# Reading a nanobody interface, edit by edit

The starting design is a nanobody modelled against a DUF4352 domain-containing protein from Dokdonella, with all three CDR loops touching the target. Nothing here comes from an assay: every structure and every effect on binding is a model's prediction.

Target: MIAQSLRRVGWRQWVWVVIGLALIVLMRKNMLSYDERLAPLPVHGALEQRVVGRTFAVTVKGFRLARSYKTAGGWVSRQQTLVLKTPGIWMSTVVSLEAFQQPVGAVSARVRAADGSYYTAGASDRPTVKGVNLTGEPVLPGLPQNGAYFFELPPAQLVGAHLEFFTAPHVPGSNDALVDIDLGLDKAKVDELVAKAPDEVSLLP

Starting binder: DVQLQESGGGLVQAGGSLRLSCAASGSSIDDYDVGWWRQAPGKEREFVARIYGNALTYLADSVKGRFTISIDSAENTLALQMNRLKPEDTAVYYCFALNFFEYWGQGTQVTVSS

Here is the predicted structure of the unmutated complex.
């Protein structure tokens, strides 16, 4: 009787632990949904279109694939050039950025794959190309700033991919614009782009 | 650097066809994202057609189904085949090439009469 009562009390405690863990999991799910509600509202656009967000405008002027880049070597290395290889493929996009009335901090760029994966420009801190690379550069009002973002990703992830531009929100509930551009890539187009991608693109000045 | 020279413009009747050509020199046209823009009198320059990555073709909605853009790598030229031309297609057409810098041709006049 007492041993069965202690087992039943111990069993009830384990039931409450399971319920508590389930509630924690459920709360984490709700927190993720809450975070999604705080995400920037997208403004959709197309290539070659000046897409006007809340704090900046972007025009995507070009994009190209490359299997590697050749760039300047660092001061620590005696090599004059480096070849930046990737297990996937490099993508560059040339854009024009424009701030409206106030300077905007760095505008980030990412590829959003159809499966929801993100590939952010400059994630590997490469390539470093002065006067071209827009990653980490502030955007000043009055004069459009031209430059490029560089991405590494698996080629298959380009199928159905979108190109997105955004500033990091600092305050929960900020509705700063995210510019979202559908590249219109099906498998056949991606396969052709990859087949025609040059083996090496020089980024040397 | 690439230098671009357009040709093939002229006067054509509505419903007619015209083929523009853009000869590239100094570099291979295959190394650039290339395309065509146009500017009608008193209007801003507008997008017509592009080729991205020597593969992906984009056309403005106003010309879809009527215009075709292509590259001839052997001749190092970019072409724009314009069919079923309308008076609103009247403009100066500019060849455009982009790597990390923009390169423009001088333009060629296309006039579509009623």
């Amino acid at each position: 009787m007492i041993a069965q009562s202690l087992r039943r009390v111990g069993w009830r405690q384990w039931v409450w632990v399971v319920i508590g863990l389930a509630l924690i999991v459920l709360m984490r799910k709700n927190m993720l949904s809450y975070d999604e509600r705080l995400a920037p509202l997208p403004v959709h656009g197309a290539l070659e279109q000046r897409v006007v967000g809340r704090t900046f405008a972007v025009t995507v002027k070009g994009f190209r694939l490359a299997r590697s880049y050749k760039t300047a070597g660092g001061w620590v290395s005696r090599q004059q050039t480096l070849v930046l290889k990737t297990p996937g493929i490099w993508m560059s996009t040339v854009v024009s950025l424009e701030a409206f009335q106030q300077p905007v901090g760095a505008v980030s760029a990412r590829v959003r794959a159809a499966d929801g994966s993100y590939y952010t420009a400059g994630a590997s801190d490469r390539p470093t190309v002065k006067g071209v690379n827009l990653t980490g550069e502030p955007v000043l009002p009055g004069l459009p700033q031209n430059g490029a973002y560089f991405f590494e990703l698996p080629p298959a992830q380009l199928v159905g991919a979108h190109l997105e531009f955004f500033t990091a929100p600092h305050v929960p509930g900020s509705n700063d614009a995210l510019v979202d551009i559908d590249l219109g890539l099906d498998k056949a187009k991606v396969d052709e782009l990859v087949a025609k991608a040059p083996d090496e693109v020089s980024l040397l000045p | 650097d690439v230098q671009l020279q357009e040709s093939g413009g002229g006067l054509v009747q509505a419903g007619g066809s015209l083929r523009l050509s853009c000869a590239a020199s100094g570099s291979s046209i295959d190394d650039y994202d290339v395309g065509w823009w146009r500017q009608a009198p008193g209007k801003e320059r507008e997008f017509v057609a592009r080729i991205y990555g020597n593969a992906l073709t984009y056309l403005a909605d106003s010309v879809k189904g009527r215009f075709t853009i292509s590259i001839d790598s052997a001749e190092n030229t970019l072409a724009l085949q314009m069919n079923r031309l309308k008076p609103e297609d009247t403009a100066v057409y500019y060849c455009f090439a982009l790597n990390f810098f923009e390169y423009w041709g001088q333009g060629t006049q296309v006039t579509v009469s009623s």

Numbering runs sequentially along each chain, not by an antibody scheme. In CDR1, the backbone of D30 to Y32 hydrogen-bonds to target R64, while D33 forms a salt bridge with it. In CDR2, R50 and Y52 engage target E48 and a nearby strand, and N54 to L56 lie along a target helix. In CDR3, L98 and F100 cover a largely nonpolar patch, and E102 pairs with target K61. All edits are to the binder.

## 1. N54G and N99D

Q: Is the N54G, N99D variant predicted to bind worse than the start?

A: No, better, and it becomes the current lead. G54 stops packing against target K196 but keeps its backbone hydrogen bond there. Position 99 still grazes target V94 and now brushes R64, whose positive charge may suit aspartate. Neither edit can be credited alone.

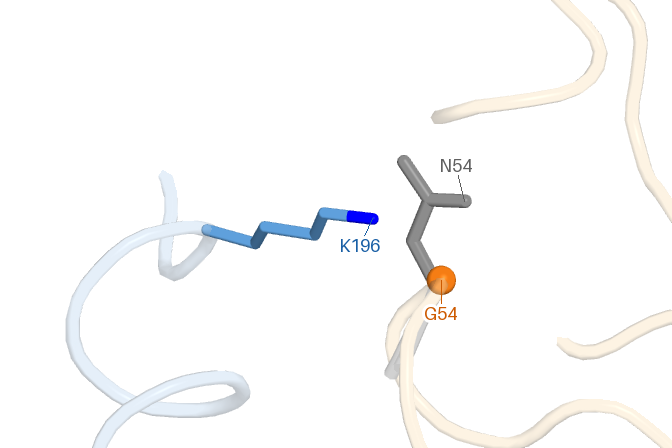
N54G beside target K196, with the old side chain in gray, the new in orange and target residues in blue. Only one of the repeated predictions is pictured each time, with dashes for its possible hydrogen bonds; the text follows the consensus of the predictions, so the two can differ.

## 2. Y58H

Q: If the binder carries Y58H, does predicted binding get stronger?

A: No, it stays about the same, so the current lead stands. This CDR2 tyrosine rests on target loop residues L47 and E48. Histidine stays against L47 and trades the E48 contact for a hydrogen bond to L47's backbone, apparently an even exchange.

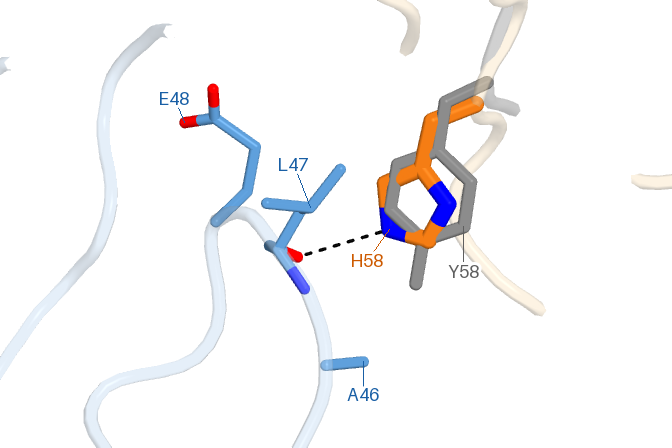
Y58H beside target A46, L47 and E48.

## 3. D33E

Q: What is the predicted binding outcome of D33E?

A: A large reduction. Glutamate still touches target R64 but loses aspartate's hydrogen bond to the target F63 backbone, and some CDR2 packing disappears. The charge is unchanged, so the extra length probably misplaces the carboxylate.

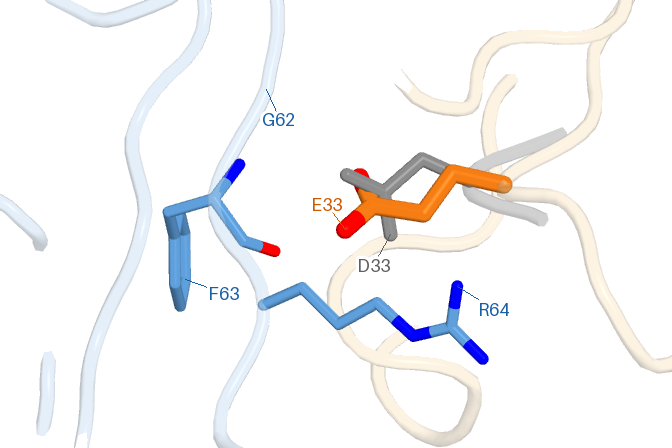
D33E with target G62, F63 and R64.

## 4. Y58I

Q: Is the Y58I variant expected to bind worse than the current lead?

A: No, better, and the edit is carried forward. Isoleucine keeps the contact with target L47 and lets go of E48. A compact, nonpolar side chain plausibly suits that leucine better than either tyrosine or histidine.

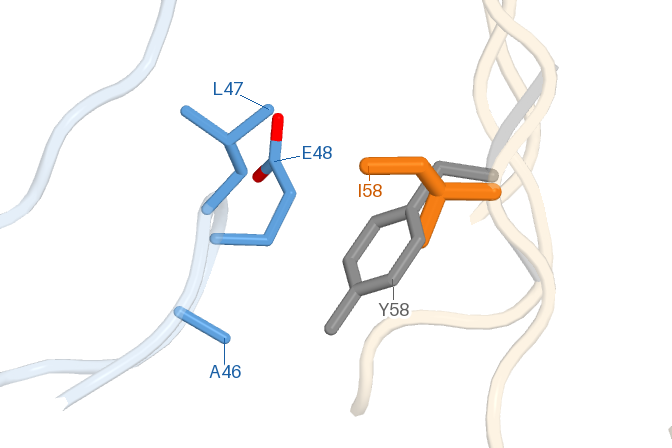
Y58I beside target A46, L47 and E48.

## 5. D33E and R50G

Q: With D33E and R50G, does modelled binding get stronger?

A: No, it weakens sharply. E33 forms a salt bridge with target R64 but again misses the F63 backbone. G50 gives up arginine's salt bridge to target E48 and hydrogen bond to the K61 backbone. D33E is very costly alone, so glycine's share is unclear.

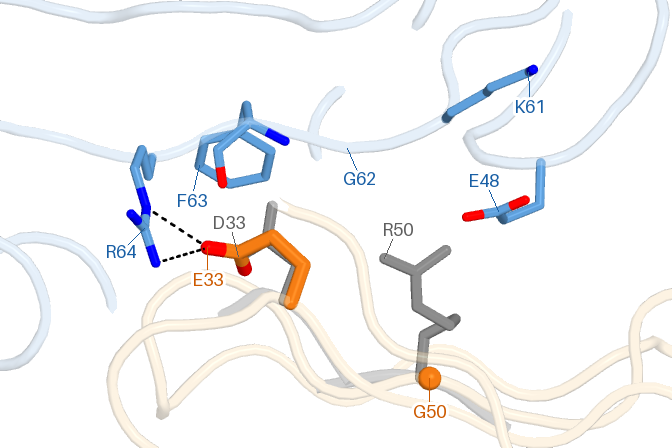
D33E and R50G with target E48, K61, F63 and R64.

## 6. L98Y

Q: What does L98Y do to predicted binding?

A: It reduces it greatly. Leucine fits against target K61 and V94, whereas the tyrosine variant cannot be placed reliably. The ring may be too bulky for this spot, though there are no dependable contacts to confirm that.

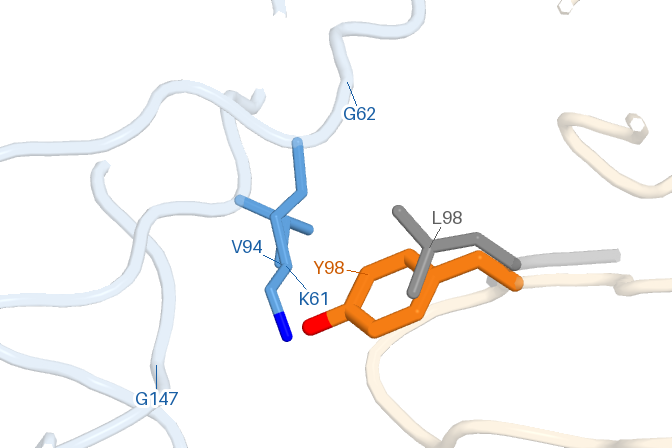
L98Y near target K61 and V94.

## 7. L98K and F100Q

Q: Is the L98K, F100Q variant predicted to bind worse than the current lead?

A: Yes, far worse. L98 normally lies on target K61 and V94, and F100 nestles among target S92, V94, V132, A148, F150 and L203. With both replaced, the binder's placement is uncertain. Burying charged or polar groups here probably costs their bonds to water with little in return.

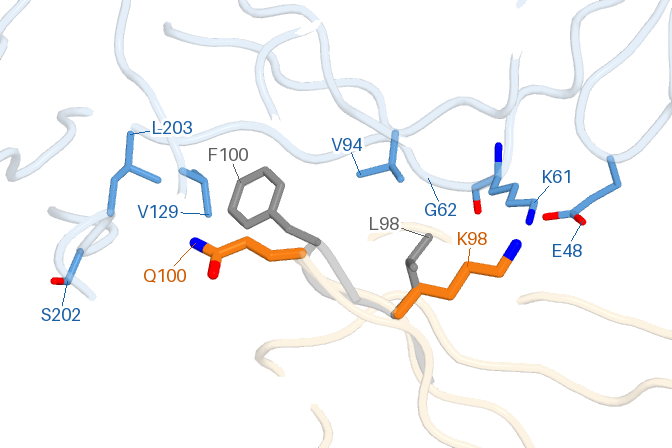
L98K and F100Q, laid onto the earlier design's pose, near target K61, V94 and L203.

## 8. F100K

Q: If the binder carries F100K, is binding expected to strengthen?

A: No, it is expected to weaken greatly. The ring that fills the target's nonpolar pocket is gone, and no trustworthy arrangement emerges. Lysine has reach, but its charged tip is likely a poor match for target F150 and L203.

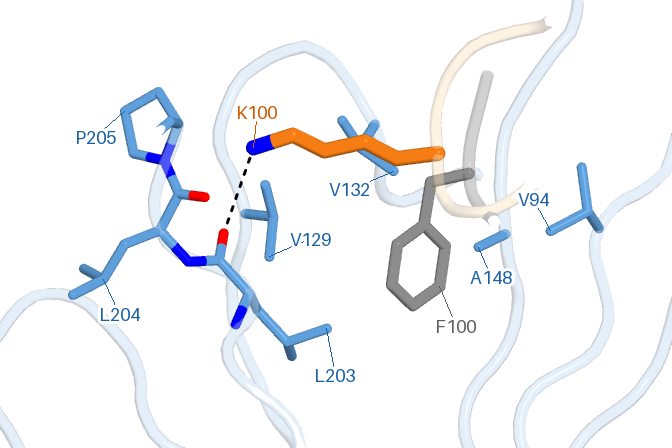
F100K near target V94, V132, A148 and L203.

## 9. F100V

Q: What is the computed binding outcome of F100V?

A: A large reduction. Of phenylalanine's partners, valine reaches only target V132, and added polar contacts between CDR1 and target R64 do not compensate. Being nonpolar seems insufficient: the side chain must also fill the pocket.

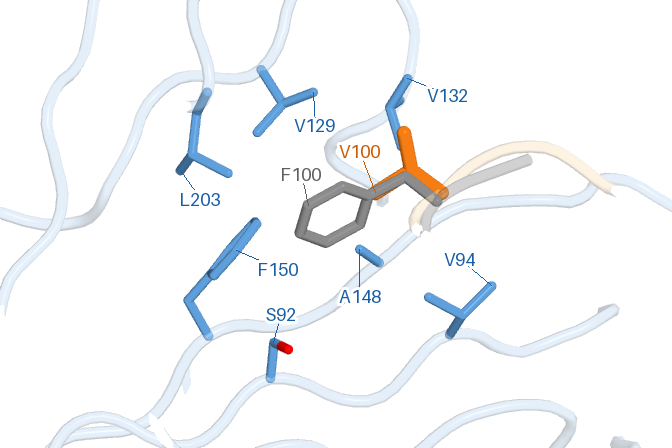
F100V with target V132, A148, F150 and L203.

## 10. R50I

Q: Does the R50I variant bind worse than the current lead in the model?

A: No, better, and it becomes the current lead. Isoleucine still leans on target E48, but loses the salt bridge to it and the hydrogen bond to the target K61 backbone. Binder F100 also leaves target V94. These losses do not explain the gain; perhaps arginine's bonds fail to repay the cost of immobilizing it and stripping away its water.

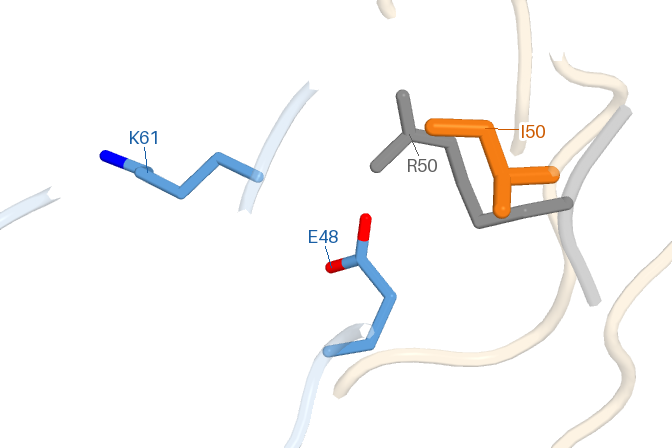
R50I beside target E48 and K61.

## 11. Y52R

Q: Would Y52R make predicted binding stronger?

A: No, much weaker. Tyrosine lies against target L47, E48, G62 and F63 and hydrogen-bonds to E48. Arginine could in principle pair with that glutamate, yet this variant finds no convincing position, suggesting that the ring's shape matters.

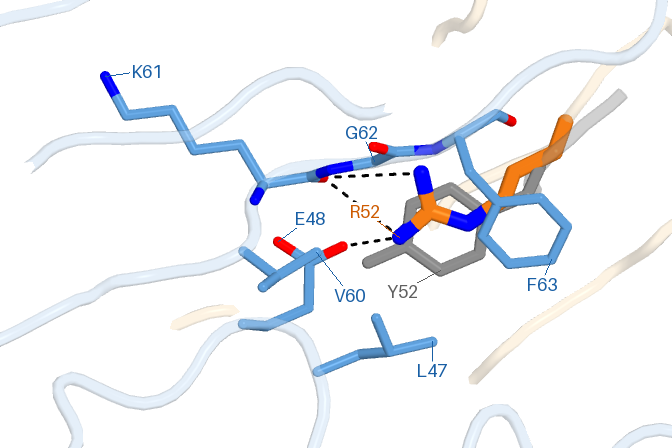
Y52R among target L47, E48, G62 and F63.

## 12. L98I

Q: What is the expected effect of L98I on binding?

A: A reduction. Both isomers touch target K61 and V94, so the contacts leave this unexplained. Taken with L98Y, it suggests a site sensitive to shape, where branching closer to the backbone fits less well.

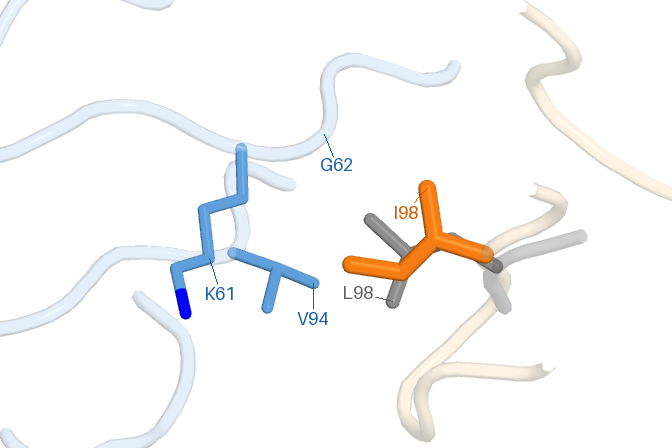
L98I beside target K61, G62 and V94.

## 13. D33N

Q: Is the D33N variant a weaker predicted binder than the current lead?

A: Yes, far weaker. Asparagine keeps the hydrogen bond to the target F63 backbone but loses contact with R64, while binder L56 gains contact with target F63. Glutamate preserves charge and asparagine preserves length, so this position appears to need both.

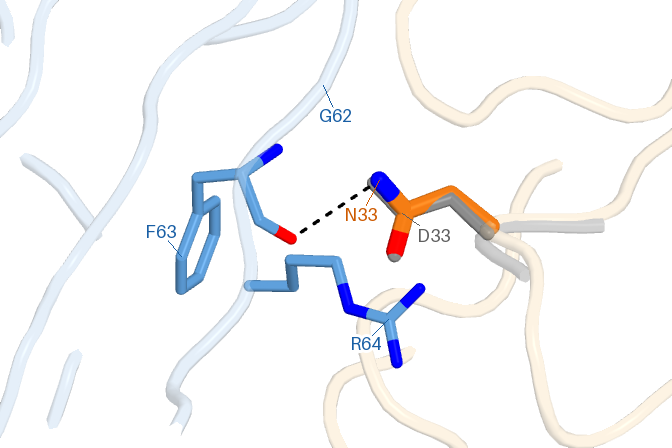
D33N with target G62, F63 and R64.

## 14. L56P

Q: If the binder carries L56P, does computed binding get stronger?

A: No, it weakens. Proline stays against target K189 but exchanges L185 for L193, and binder E102 adds packing with target K61. Leucine's longer reach may matter, or proline may constrain the backbone unfavorably.

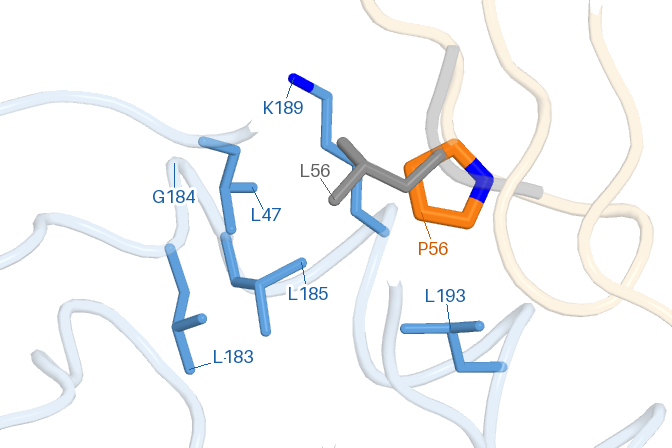
L56P near target L185, K189 and L193.

## 15. G53M and F101L

Q: What is the predicted binding outcome of G53M with F101L?

A: A large reduction. Glycine only skims target F63, L193 and K196, while methionine presses on target F63, R64 and V94, with the binder sitting differently. L101 loses phenylalanine's hold on target V132. Added bulk at 53 may force the shift, but the edits' effects cannot be separated.

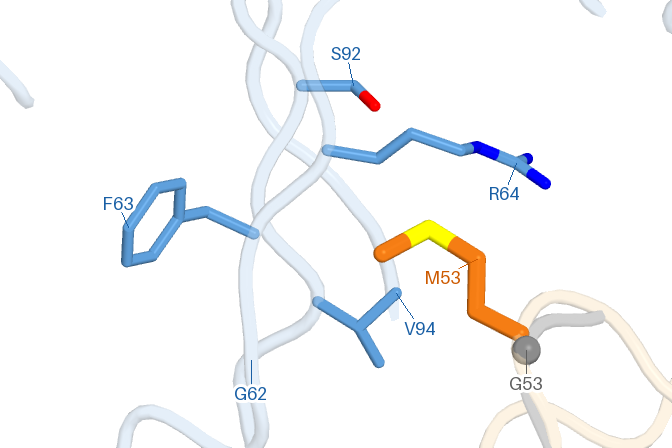
G53M, with the old binder laid onto the new pose, near target F63, R64 and V94.

## 16. D31Q

Q: Is the D31Q variant predicted to bind worse than the current lead?

A: No, they are comparable, and the edit is not kept. Both residues hydrogen-bond to target R64 through their backbone, which probably explains why the swap matters little.

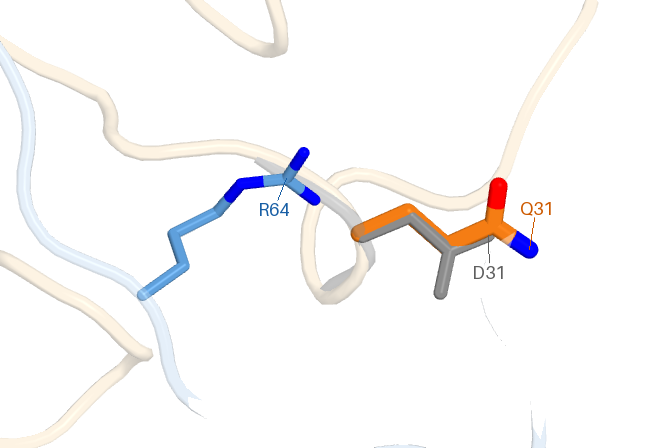
D31Q beside target R64.

## 17. D31F and D33N

Q: Would D31F with D33N strengthen modelled binding?

A: No, it would weaken greatly. F31 keeps the backbone bond to target R64 and adds contact with target P198. N33 again holds the target F63 backbone but loses R64. Given its effect alone, D33N is the likely cause.

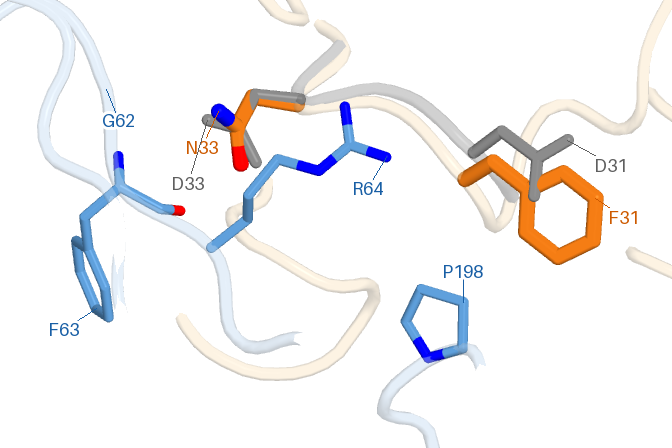
D31F and D33N with target F63, R64 and P198.

## What this target wants

The best design is variant 10, carrying N54G, N99D, Y58I and R50I. It is predicted to bind far better than the start, and its interface is modelled with confidence.

Final binder: DVQLQESGGGLVQAGGSLRLSCAASGSSIDDYDVGWWRQAPGKEREFVAIIYGGALTILADSVKGRFTISIDSAENTLALQMNRLKPEDTAVYYCFALDFFEYWGQGTQVTVSS

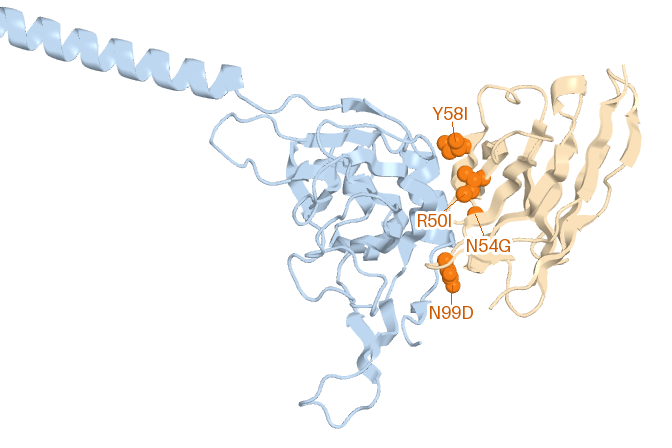
The final complex, with the target in pale blue, the binder in pale orange and side chains that differ from the start as orange spheres.

The predictions favor an anchor in each binder loop. D33 offers a short, negative side chain to target R64 and the F63 backbone. Y52 lays a ring across target L47, G62 and F63 while hydrogen-bonding to E48. F100 fills the nonpolar pocket around target F150 and L203.

Around these anchors, they favor leucine at binder positions 56 and 98, and compact, nonpolar isoleucine at 50 and 58, facing target E48 and L47. Binder G54 and D99 are supported only as a pair, and position 31 tolerates glutamine.

They argue against lengthening or neutralizing binder D33, replacing the rings at 52 and 100 with charged side chains, shrinking F100, reshaping L98 or putting proline at 56. On this surface, a close fit appears to count for more than an extra salt bridge.